# Shaping a nanobody against an Arm DNA-binding domain

The starting design is a 119-residue nanobody set against an Arm DNA-binding domain-containing protein from Flavobacteriales. Every structure and outcome here reflects a computational picture of the interface, not a laboratory measurement.

Target sequence: MNKTFNLLFFIKKNKIRTNGTAPIYLRITIDGKAADIAAKRYIGPQKWDGKAHKALGNSQEARTLNVYLKTLEQQV

Starting nanobody: EVQLVESGGGLVQPGRSLTLSCAASGFTVSSSWVGWYRQAPGKQRELVAAIDSIGTFYADSVKGRFTISRDNAKNSIYLQMNSLRPEDTALYYCARIVFIGIVDSKIYWGQGTQVTVSS

A model of the two together, with the target as the first chain:
């Protein structure tokens, strides 16, 4: 099989809501062709770890979000 | 007491430039999430540009045309608006955003300054 497959969570900083949160998206790349699906979750941009592609910190709220993101990743 | 006072709004022709100013008191701009929102008639208020300790954020509709900046000595933020279009007509608000958790926020608003772009 010659297909490549990559999954990456990111926030869309150009789509920040009135309350200051940014939407989280999952980028699915197959053989260099990408599609973005909404994760249906939001986060304050300062609370997002852009290097680790998850919520920063170990608060219960951050851990709960990170579990949700991992679950969503497993469904693709 | 948190206060945000906007100035610099006005009536301008399309293609022209305008600079908005926001003087902040009761908190330190350099360590805060602050930005500019706008609300056009009949629309919801939207974030236009924001700045924090890490970087800047811009709405797609203004990217490349608007620039947010801050002056820490004056505890102020600015919005340089270039290549103005009629669609930029709105009441512009300076705002401070405080996250209580990773999603819940409280927003402190200024009174707004009107920008009207008309040919």
């Amino acid at each position: 099989m010659n297909k490549t497959f990559n999954l990456l969570f990111f926030i869309k900083k150009n789509k920040i809501r009135t309350n200051g949160t940014a939407p989280i998206y999952l980028r699915i790349t197959i053989d260099g062709k990408a599609a973005d699906i909404a994760a249906k979750r939001y986060i304050g941009p300062q609370k997002w770890d852009g290097k680790a592609h998850k919520a920063l910190g170990n608060s219960q709220e951050a851990r709960t979000l990170n579990v949700y993101l991992k679950t969503l990743e497993q469904q693709v | 007491e948190v206060q945000l006072v906007e100035s610099g709004g006005g009536l301008v022709q399309p293609g022209r430039s305008l600079t908005l100013s926001c003087a902040a008191s009761g908190f330190t701009v350099s360590s805060s999430w602050v930005g500019w929102y706008r609300q056009a008639p009949g629309k919801q208020r939207e974030l236009v540009a924001a700045i924090d300790s890490i970087g800047t954020f811009y709405a797609d509709s203004v990217k490349g045309r608007f620039t947010i900046s801050r002056d820490n000595a004056k505890n102020s933020i600015y919005l340089q608006m270039n290549s103005l279009r009629p669609e930029d007509t709105a009441l512009y608000y300076c705002a401070r955003i405080v996250f209580i958790g990773i999603v819940d926020s409280k927003i402190y608003w200024g009174q707004g300054t009107q920008v009207t772009v008309s040919s």

Residues are numbered sequentially along each chain, not by an antibody scheme. The binder's framework lies against the target loop spanning Lys13 to Gly20, assisted by CDR2. CDR1 meets target Gln46, while CDR3 stretches from that loop across Ile43 and Gly44 to the helix bearing Glu61 and Leu65. Each mutant is made from, and compared with, the best design so far, called the template.

## 1. I102L

Binder Ile102, in CDR3, rests against target Ile43, Lys47, Glu61, Ala62 and Leu65, and its backbone hydrogen-bonds to Gly44 and Glu61. With leucine in its place, the binder is predicted to hold the target more tightly, and the mutant becomes the template.

Leu102 keeps both hydrogen bonds and the same neighbours except Ala62. The contacts do not explain the gain, though leucine, branching farther from the backbone, may fit more comfortably.

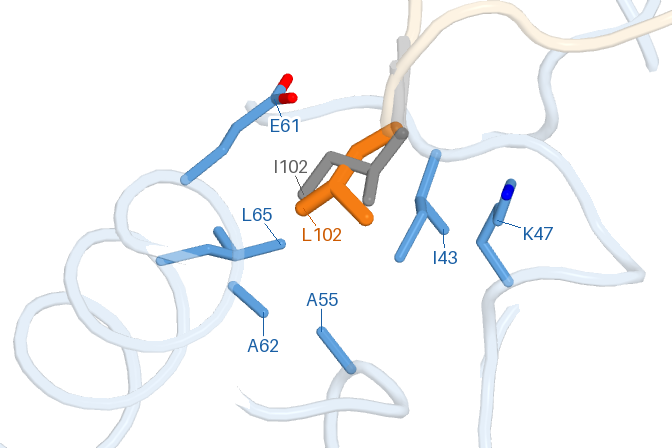
I102L near target Ile43, Glu61 and Leu65, with the old side chain gray, the new one orange and target residues blue. Each close-up shows one of several predicted models, with close polar atoms joined by dashes; the text follows the consensus of the predictions, so the two can differ.

## 2. F57Y

Binder Phe57, in CDR2, lies against target Lys13 and Ile16, and tyrosine adds a hydroxyl to its ring. The mutant is computed to bind about as strongly as the template, so Phe57 stays.

Tyr57 retains both contacts and reaches target Pro45, apparently to little benefit.

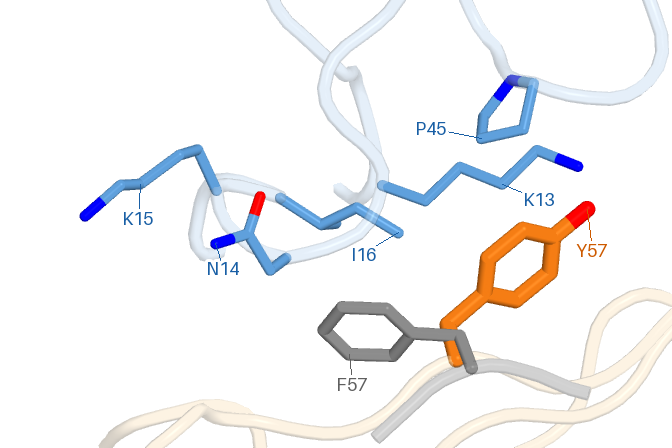
F57Y beside target Lys13, Ile16 and Pro45.

## 3. F99L

Leucine replaces binder Phe99, a CDR3 residue covering target Gly20, Thr21, Gly44 and Pro45. Predicted binding is reduced, and the template stands.

Leu99 keeps Gly44 but trades the others for Gln46 and Lys47, while the backbone of binder Val103 gains a hydrogen bond to target Asn19. A flat ring probably covers the backbone exposed at the glycines better than a branched chain does.

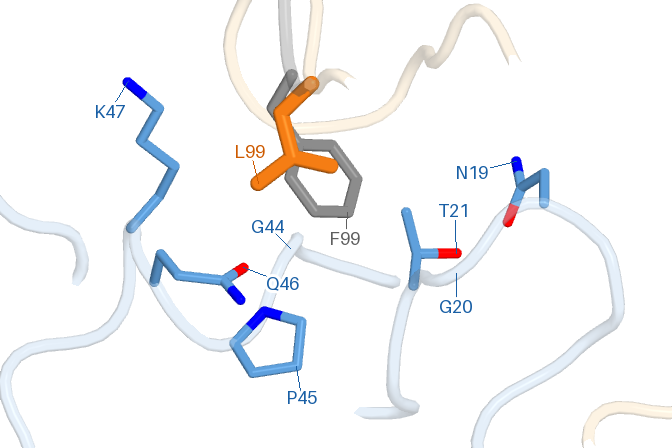
F99L among target Gly20, Thr21, Gly44 and Gln46.

## 4. F99W

The same ring, over target Gly20, Thr21, Gly44 and Pro45, is enlarged to tryptophan. According to the model, this lowers affinity, so Phe99 is retained.

Trp99 preserves those contacts, adds target Gln46 and Lys47, and hydrogen-bonds to Gln46. The extra contacts leave the loss unexplained; perhaps the larger ring sits less easily on this patch.

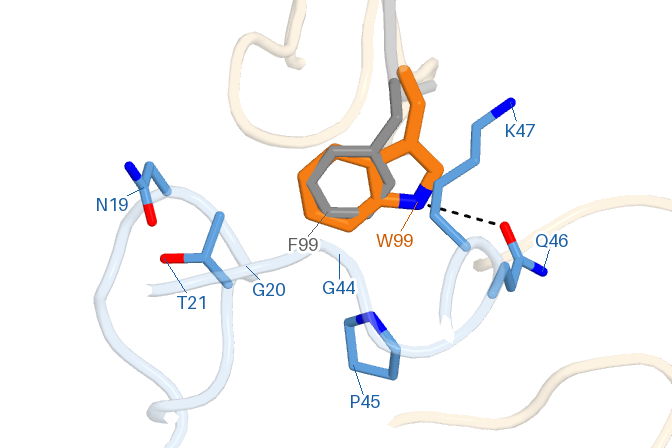
F99W with target Gly20, Pro45, Gln46 and Lys47.

## 5. S105V

Binder Ser105, in CDR3, hydrogen-bonds to the backbone of target Asn19. Once valine is substituted, the binder is expected to bind far more loosely, and the mutation is dropped.

The mutant cannot be placed reliably on the target. Valine lacks a hydroxyl and adds bulk, so a lost hydrogen bond is a plausible cause, possibly with crowding.

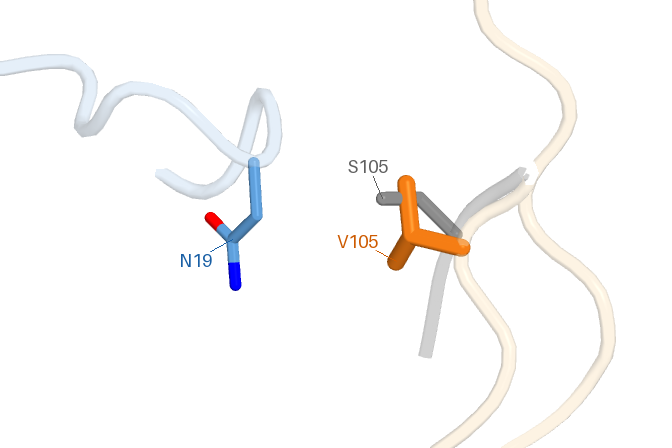
S105V overlaid on the template's pose, beside target Asn19.

## 6. F57N

Small, polar asparagine replaces binder Phe57, which leans on target Lys13 and Ile16. This mutant is predicted to bind more strongly than the template and takes its place.

Asn57 touches only Lys13, so added packing is not the explanation. The site evidently needs no aromatic ring, and a compact amide may suit the polar surroundings of the lysine.

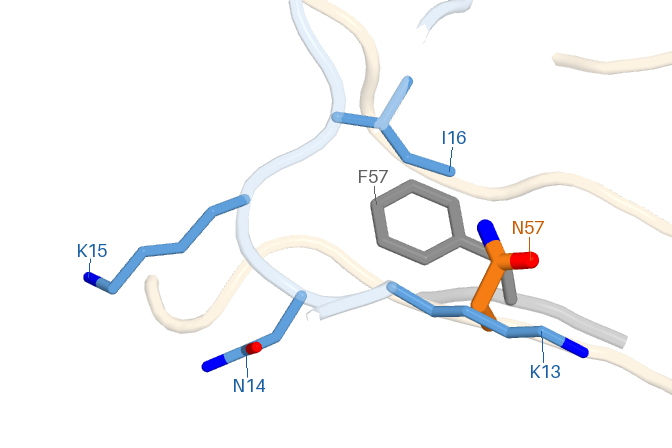
F57N next to target Lys13, Asn14, Lys15 and Ile16.

## 7. Y58N

Binder Tyr58, in CDR2, only grazes target Lys13 and Asn14 and is changed to asparagine. Computed binding is essentially unchanged, and the template keeps tyrosine.

Asn58 just brushes Asn14, suggesting that this position is peripheral to the interface.

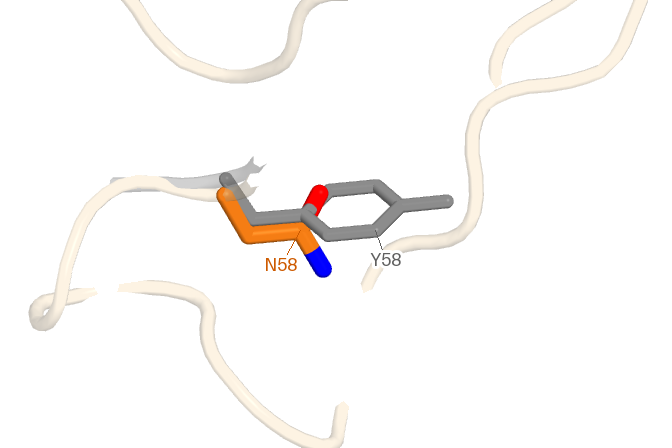
Y58N, with no target residue near enough to be drawn.

## 8. S105A

Alanine removes the hydroxyl through which binder Ser105 bonds to the backbone of target Asn19. In the model, affinity falls sharply, and serine stays.

Ala105 makes only glancing contact with Asn19. Because alanine adds no bulk, the result points to the missing hydrogen bond more than to crowding.

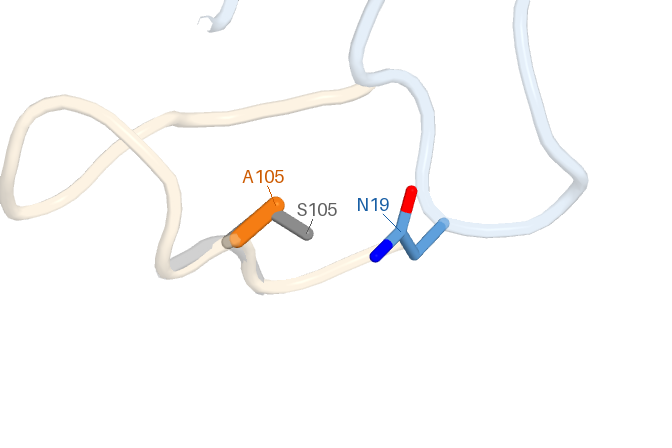
S105A beside target Asn19.

## 9. S105G

Glycine removes the whole side chain linking binder Ser105 to target Asn19. With this change the binder is predicted to hold far more loosely, and the template is unchanged.

Gly105 has no lasting contact with the target. Binder Tyr37 also loses its hydrogen bond and packing with target Thr18, and binder Asp60 its packing with Asn14, although binder Ile97 gains a backbone hydrogen bond to Gln46. Serine may therefore help seat the whole target loop.

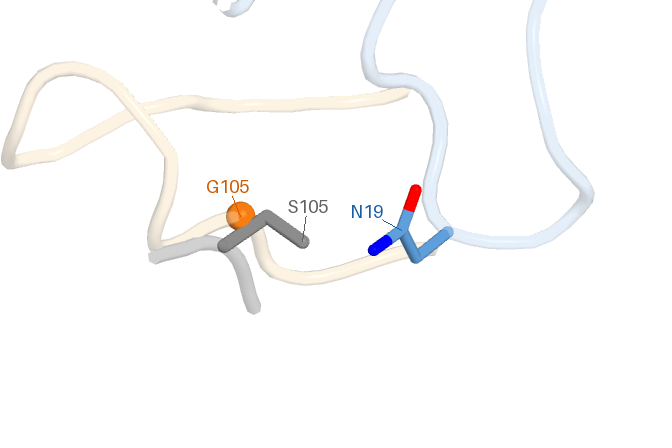
S105G next to target Asn19.

## 10. G101K

Binder Gly101, in CDR3, lightly touches target Lys47 and Glu61 and is mutated to lysine. The mutant is computed to bind much less strongly than the template and is set aside.

Lys101 remains at the fringe of both residues, forming no salt bridge. The contacts give no clear cause, but the loop may need a backbone conformation that favors glycine.

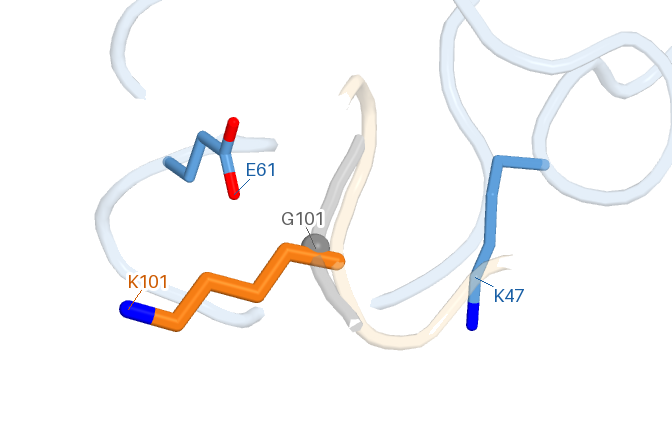
G101K with target Lys47 and Glu61.

## 11. W33T

Threonine replaces binder Trp33, the CDR1 residue resting on target Gln46. Predicted binding is greatly reduced, so Trp33 remains.

Thr33 hydrogen-bonds to Gln46, and binder Asn57, Ile97 and Val103 gain contacts with target Ile16, Gly20 and Asn19, respectively. These apparently cannot make up for losing a broad aromatic face against Gln46.

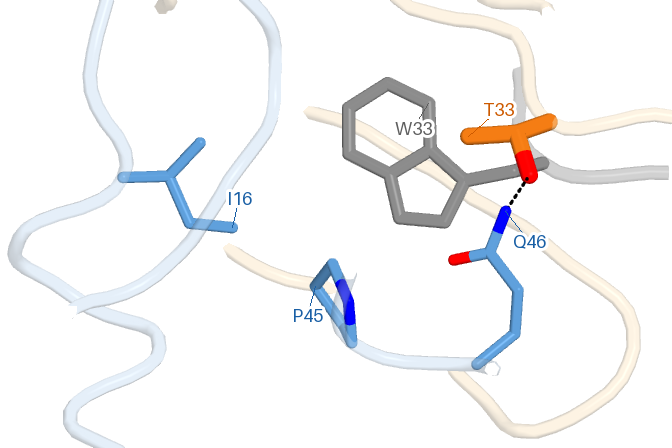
W33T near target Ile16, Pro45 and Gln46.

## 12. V103E

Binder Val103, in CDR3, skims target Asn19, Thr21, Tyr42, Ile43 and Glu61, and glutamate puts a negative charge there. The model predicts much lower affinity, and valine is kept.

Glu103 forms a salt bridge with target Arg41, lies against Tyr42 and bonds through its backbone to Asn19. It also comes close to target Glu61, and repulsion between the carboxylates may outweigh those gains.

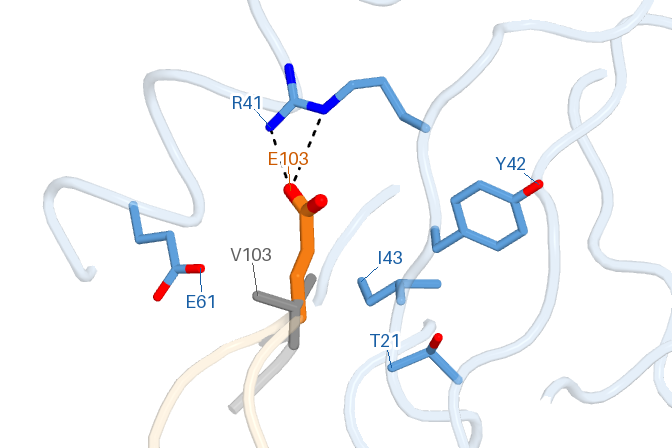
V103E among target Arg41, Tyr42 and Glu61.

## 13. F99E

In this template, binder Phe99 spans target Gly20, Thr21 and Gly44 through Lys47. With glutamate there, the binder is expected to bind far more loosely, and the mutation is discarded.

No dependable arrangement of the complex emerges. Glutamate removes the ring and would bury a charge against a largely uncharged patch, both probably costly.

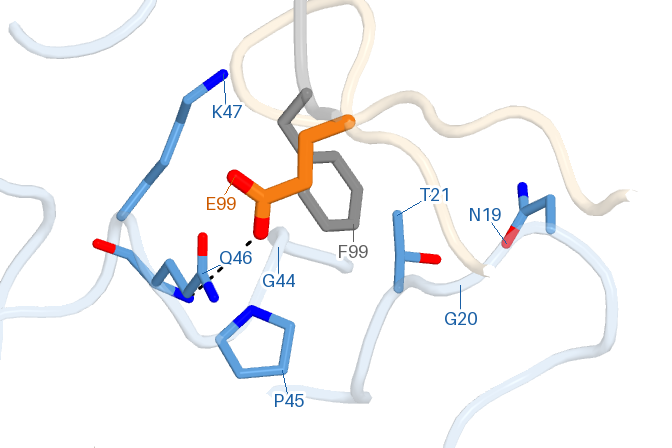
F99E with target Gly20, Thr21, Gly44 and Pro45.

## 14. W33F

Phenylalanine puts a smaller ring in place of binder Trp33, which contacts target Gln46. The mutant is predicted to bind more strongly than the template and is carried forward.

Phe33 lies against both Pro45 and Gln46, and binder Asp52 gains a hydrogen bond to Gln46. The smaller ring seems to preserve aromatic packing while leaving room for this polar partner.

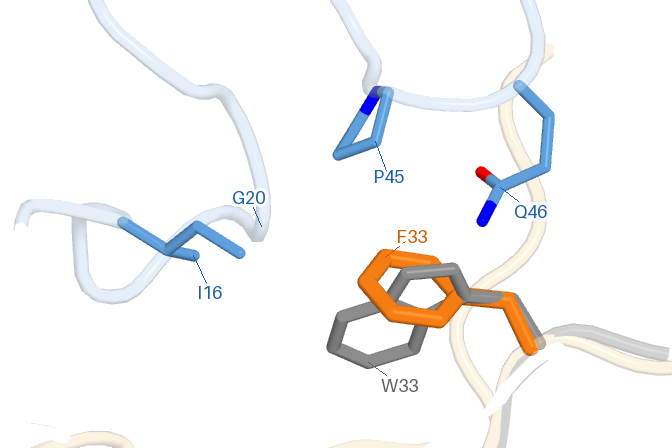
W33F beside target Pro45 and Gln46.

## 15. V103F

Binder Val103, loosely bordered by target Asn19, Thr21, Tyr42, Ile43 and Glu61, becomes phenylalanine. Modelled binding is reduced, and the template stands.

Phe103 settles against target Glu61 and Leu65, while binder Leu102 loses its contact with Leu65. The ring appears to compete with its neighbour for the same surface.

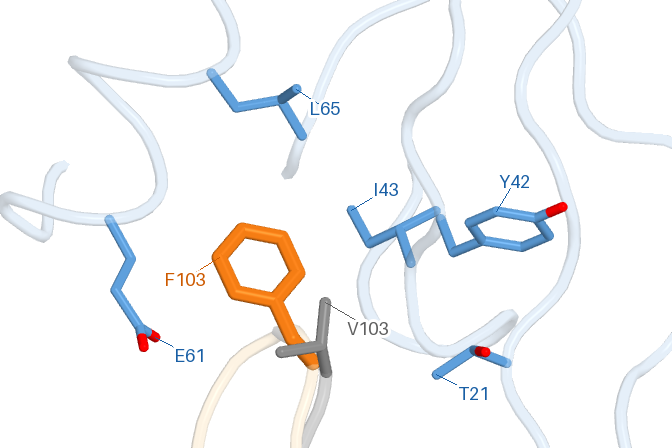
V103F near target Tyr42, Glu61 and Leu65.

## 16. L102P

Proline replaces binder Leu102, which now contacts target Ile43, Lys47, Glu61, Ala62 and Leu65 and bonds through its backbone to Gly44 and Glu61. By the model's estimate, affinity drops steeply, so leucine stays.

Pro102 keeps the Gly44 bond but loses the Glu61 bond and the packing on Lys47 and Leu65. Binder Asp52 also releases target Gln46, while binder Phe99 picks up Lys47. Proline's short reach and lack of a backbone NH are likely causes.

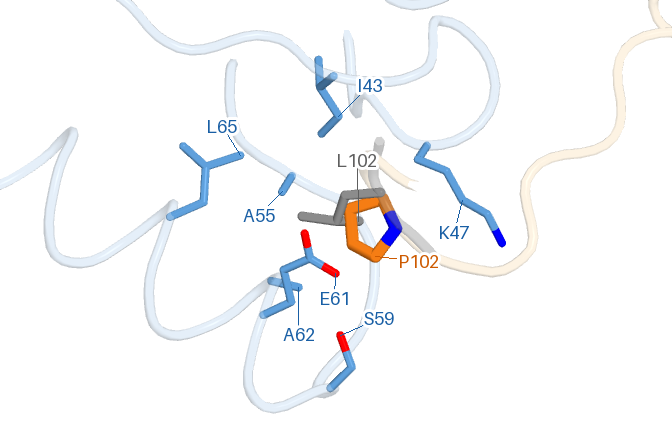
L102P among target Ile43, Lys47, Glu61 and Leu65.

## 17. L102I

This mutation returns binder Leu102, nestled among target Ile43, Lys47, Glu61, Ala62 and Leu65, to isoleucine. The binder is then predicted to hold more loosely, and Leu102 is retained.

Ile102 keeps both backbone hydrogen bonds and loses only Ala62. Since isoleucine touches Ala62 in the starting design, that contact is a poor explanation. The preference for leucine in both backgrounds more likely reflects shape.

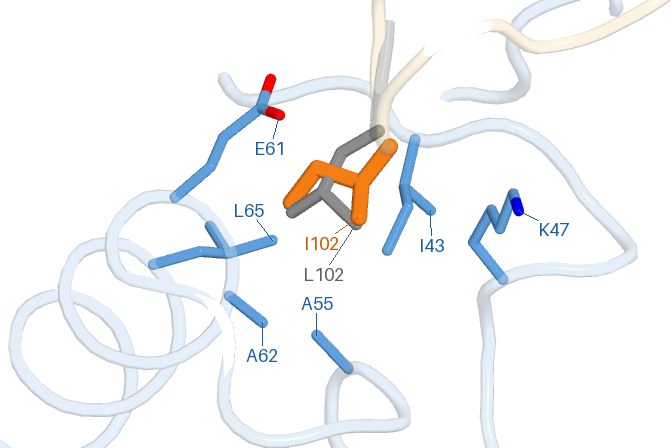
L102I with target Ile43, Glu61, Ala62 and Leu65.

## 18. L102K

Lysine brings a positive charge to the site where binder Leu102 meets target Ile43, Lys47, Glu61, Ala62 and Leu65. The mutant is computed to bind far less strongly than the template and is not kept.

Its position on the target is too uncertain to assign contacts. Despite nearby Glu61, a charged side chain is probably ill suited to the hydrophobic surface of Ile43 and Leu65.

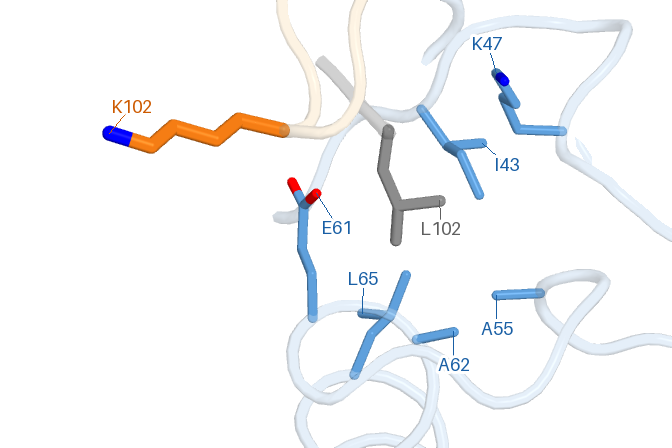
L102K overlaid on the template's pose, near target Ile43, Lys47, Glu61 and Leu65.

## What the target wants from a binder

The best design carries I102L, F57N and W33F. It is predicted to bind far better than the starting design, with moderate confidence in the modelled interface.

Final nanobody: EVQLVESGGGLVQPGRSLTLSCAASGFTVSSSFVGWYRQAPGKQRELVAAIDSIGTNYADSVKGRFTISRDNAKNSIYLQMNSLRPEDTALYYCARIVFIGLVDSKIYWGQGTQVTVSS

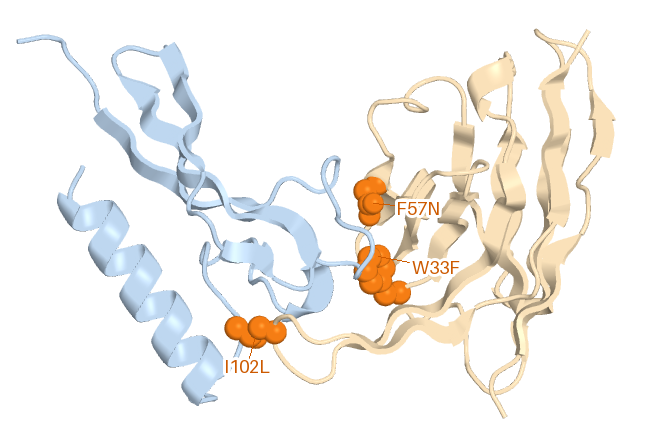
The final complex, with the target pale blue, the binder pale orange and the side chains changed by W33F, F57N and I102L as orange spheres.

The predictions favor a binder anchored by CDR3. Phe99 lays a ring across target Gly20, Thr21, Gly44 and Pro45. Leu102 packs against Ile43 and Leu65 while its backbone bonds to Gly44 and Glu61, and Ser105 offers a hydroxyl to the backbone of Asn19.

Elsewhere on the binder, they favor phenylalanine at position 33, with Asp52 bonding to target Gln46, and a small polar residue at 57. Framework residues Tyr37, Arg45, Leu47 and Asp60 meet the target loop from Asn14 to Thr18, though no mutant tests them directly.

The predictions argue against removing the hydroxyl at 105 or the rings at 33 and 99, enlarging 99 or 103, and placing proline at 102. Every charge introduced at 99, 101, 102 or 103 is strongly disfavored. On this target, predicted affinity follows side chains of suitable size and chemistry more closely than it follows added contacts.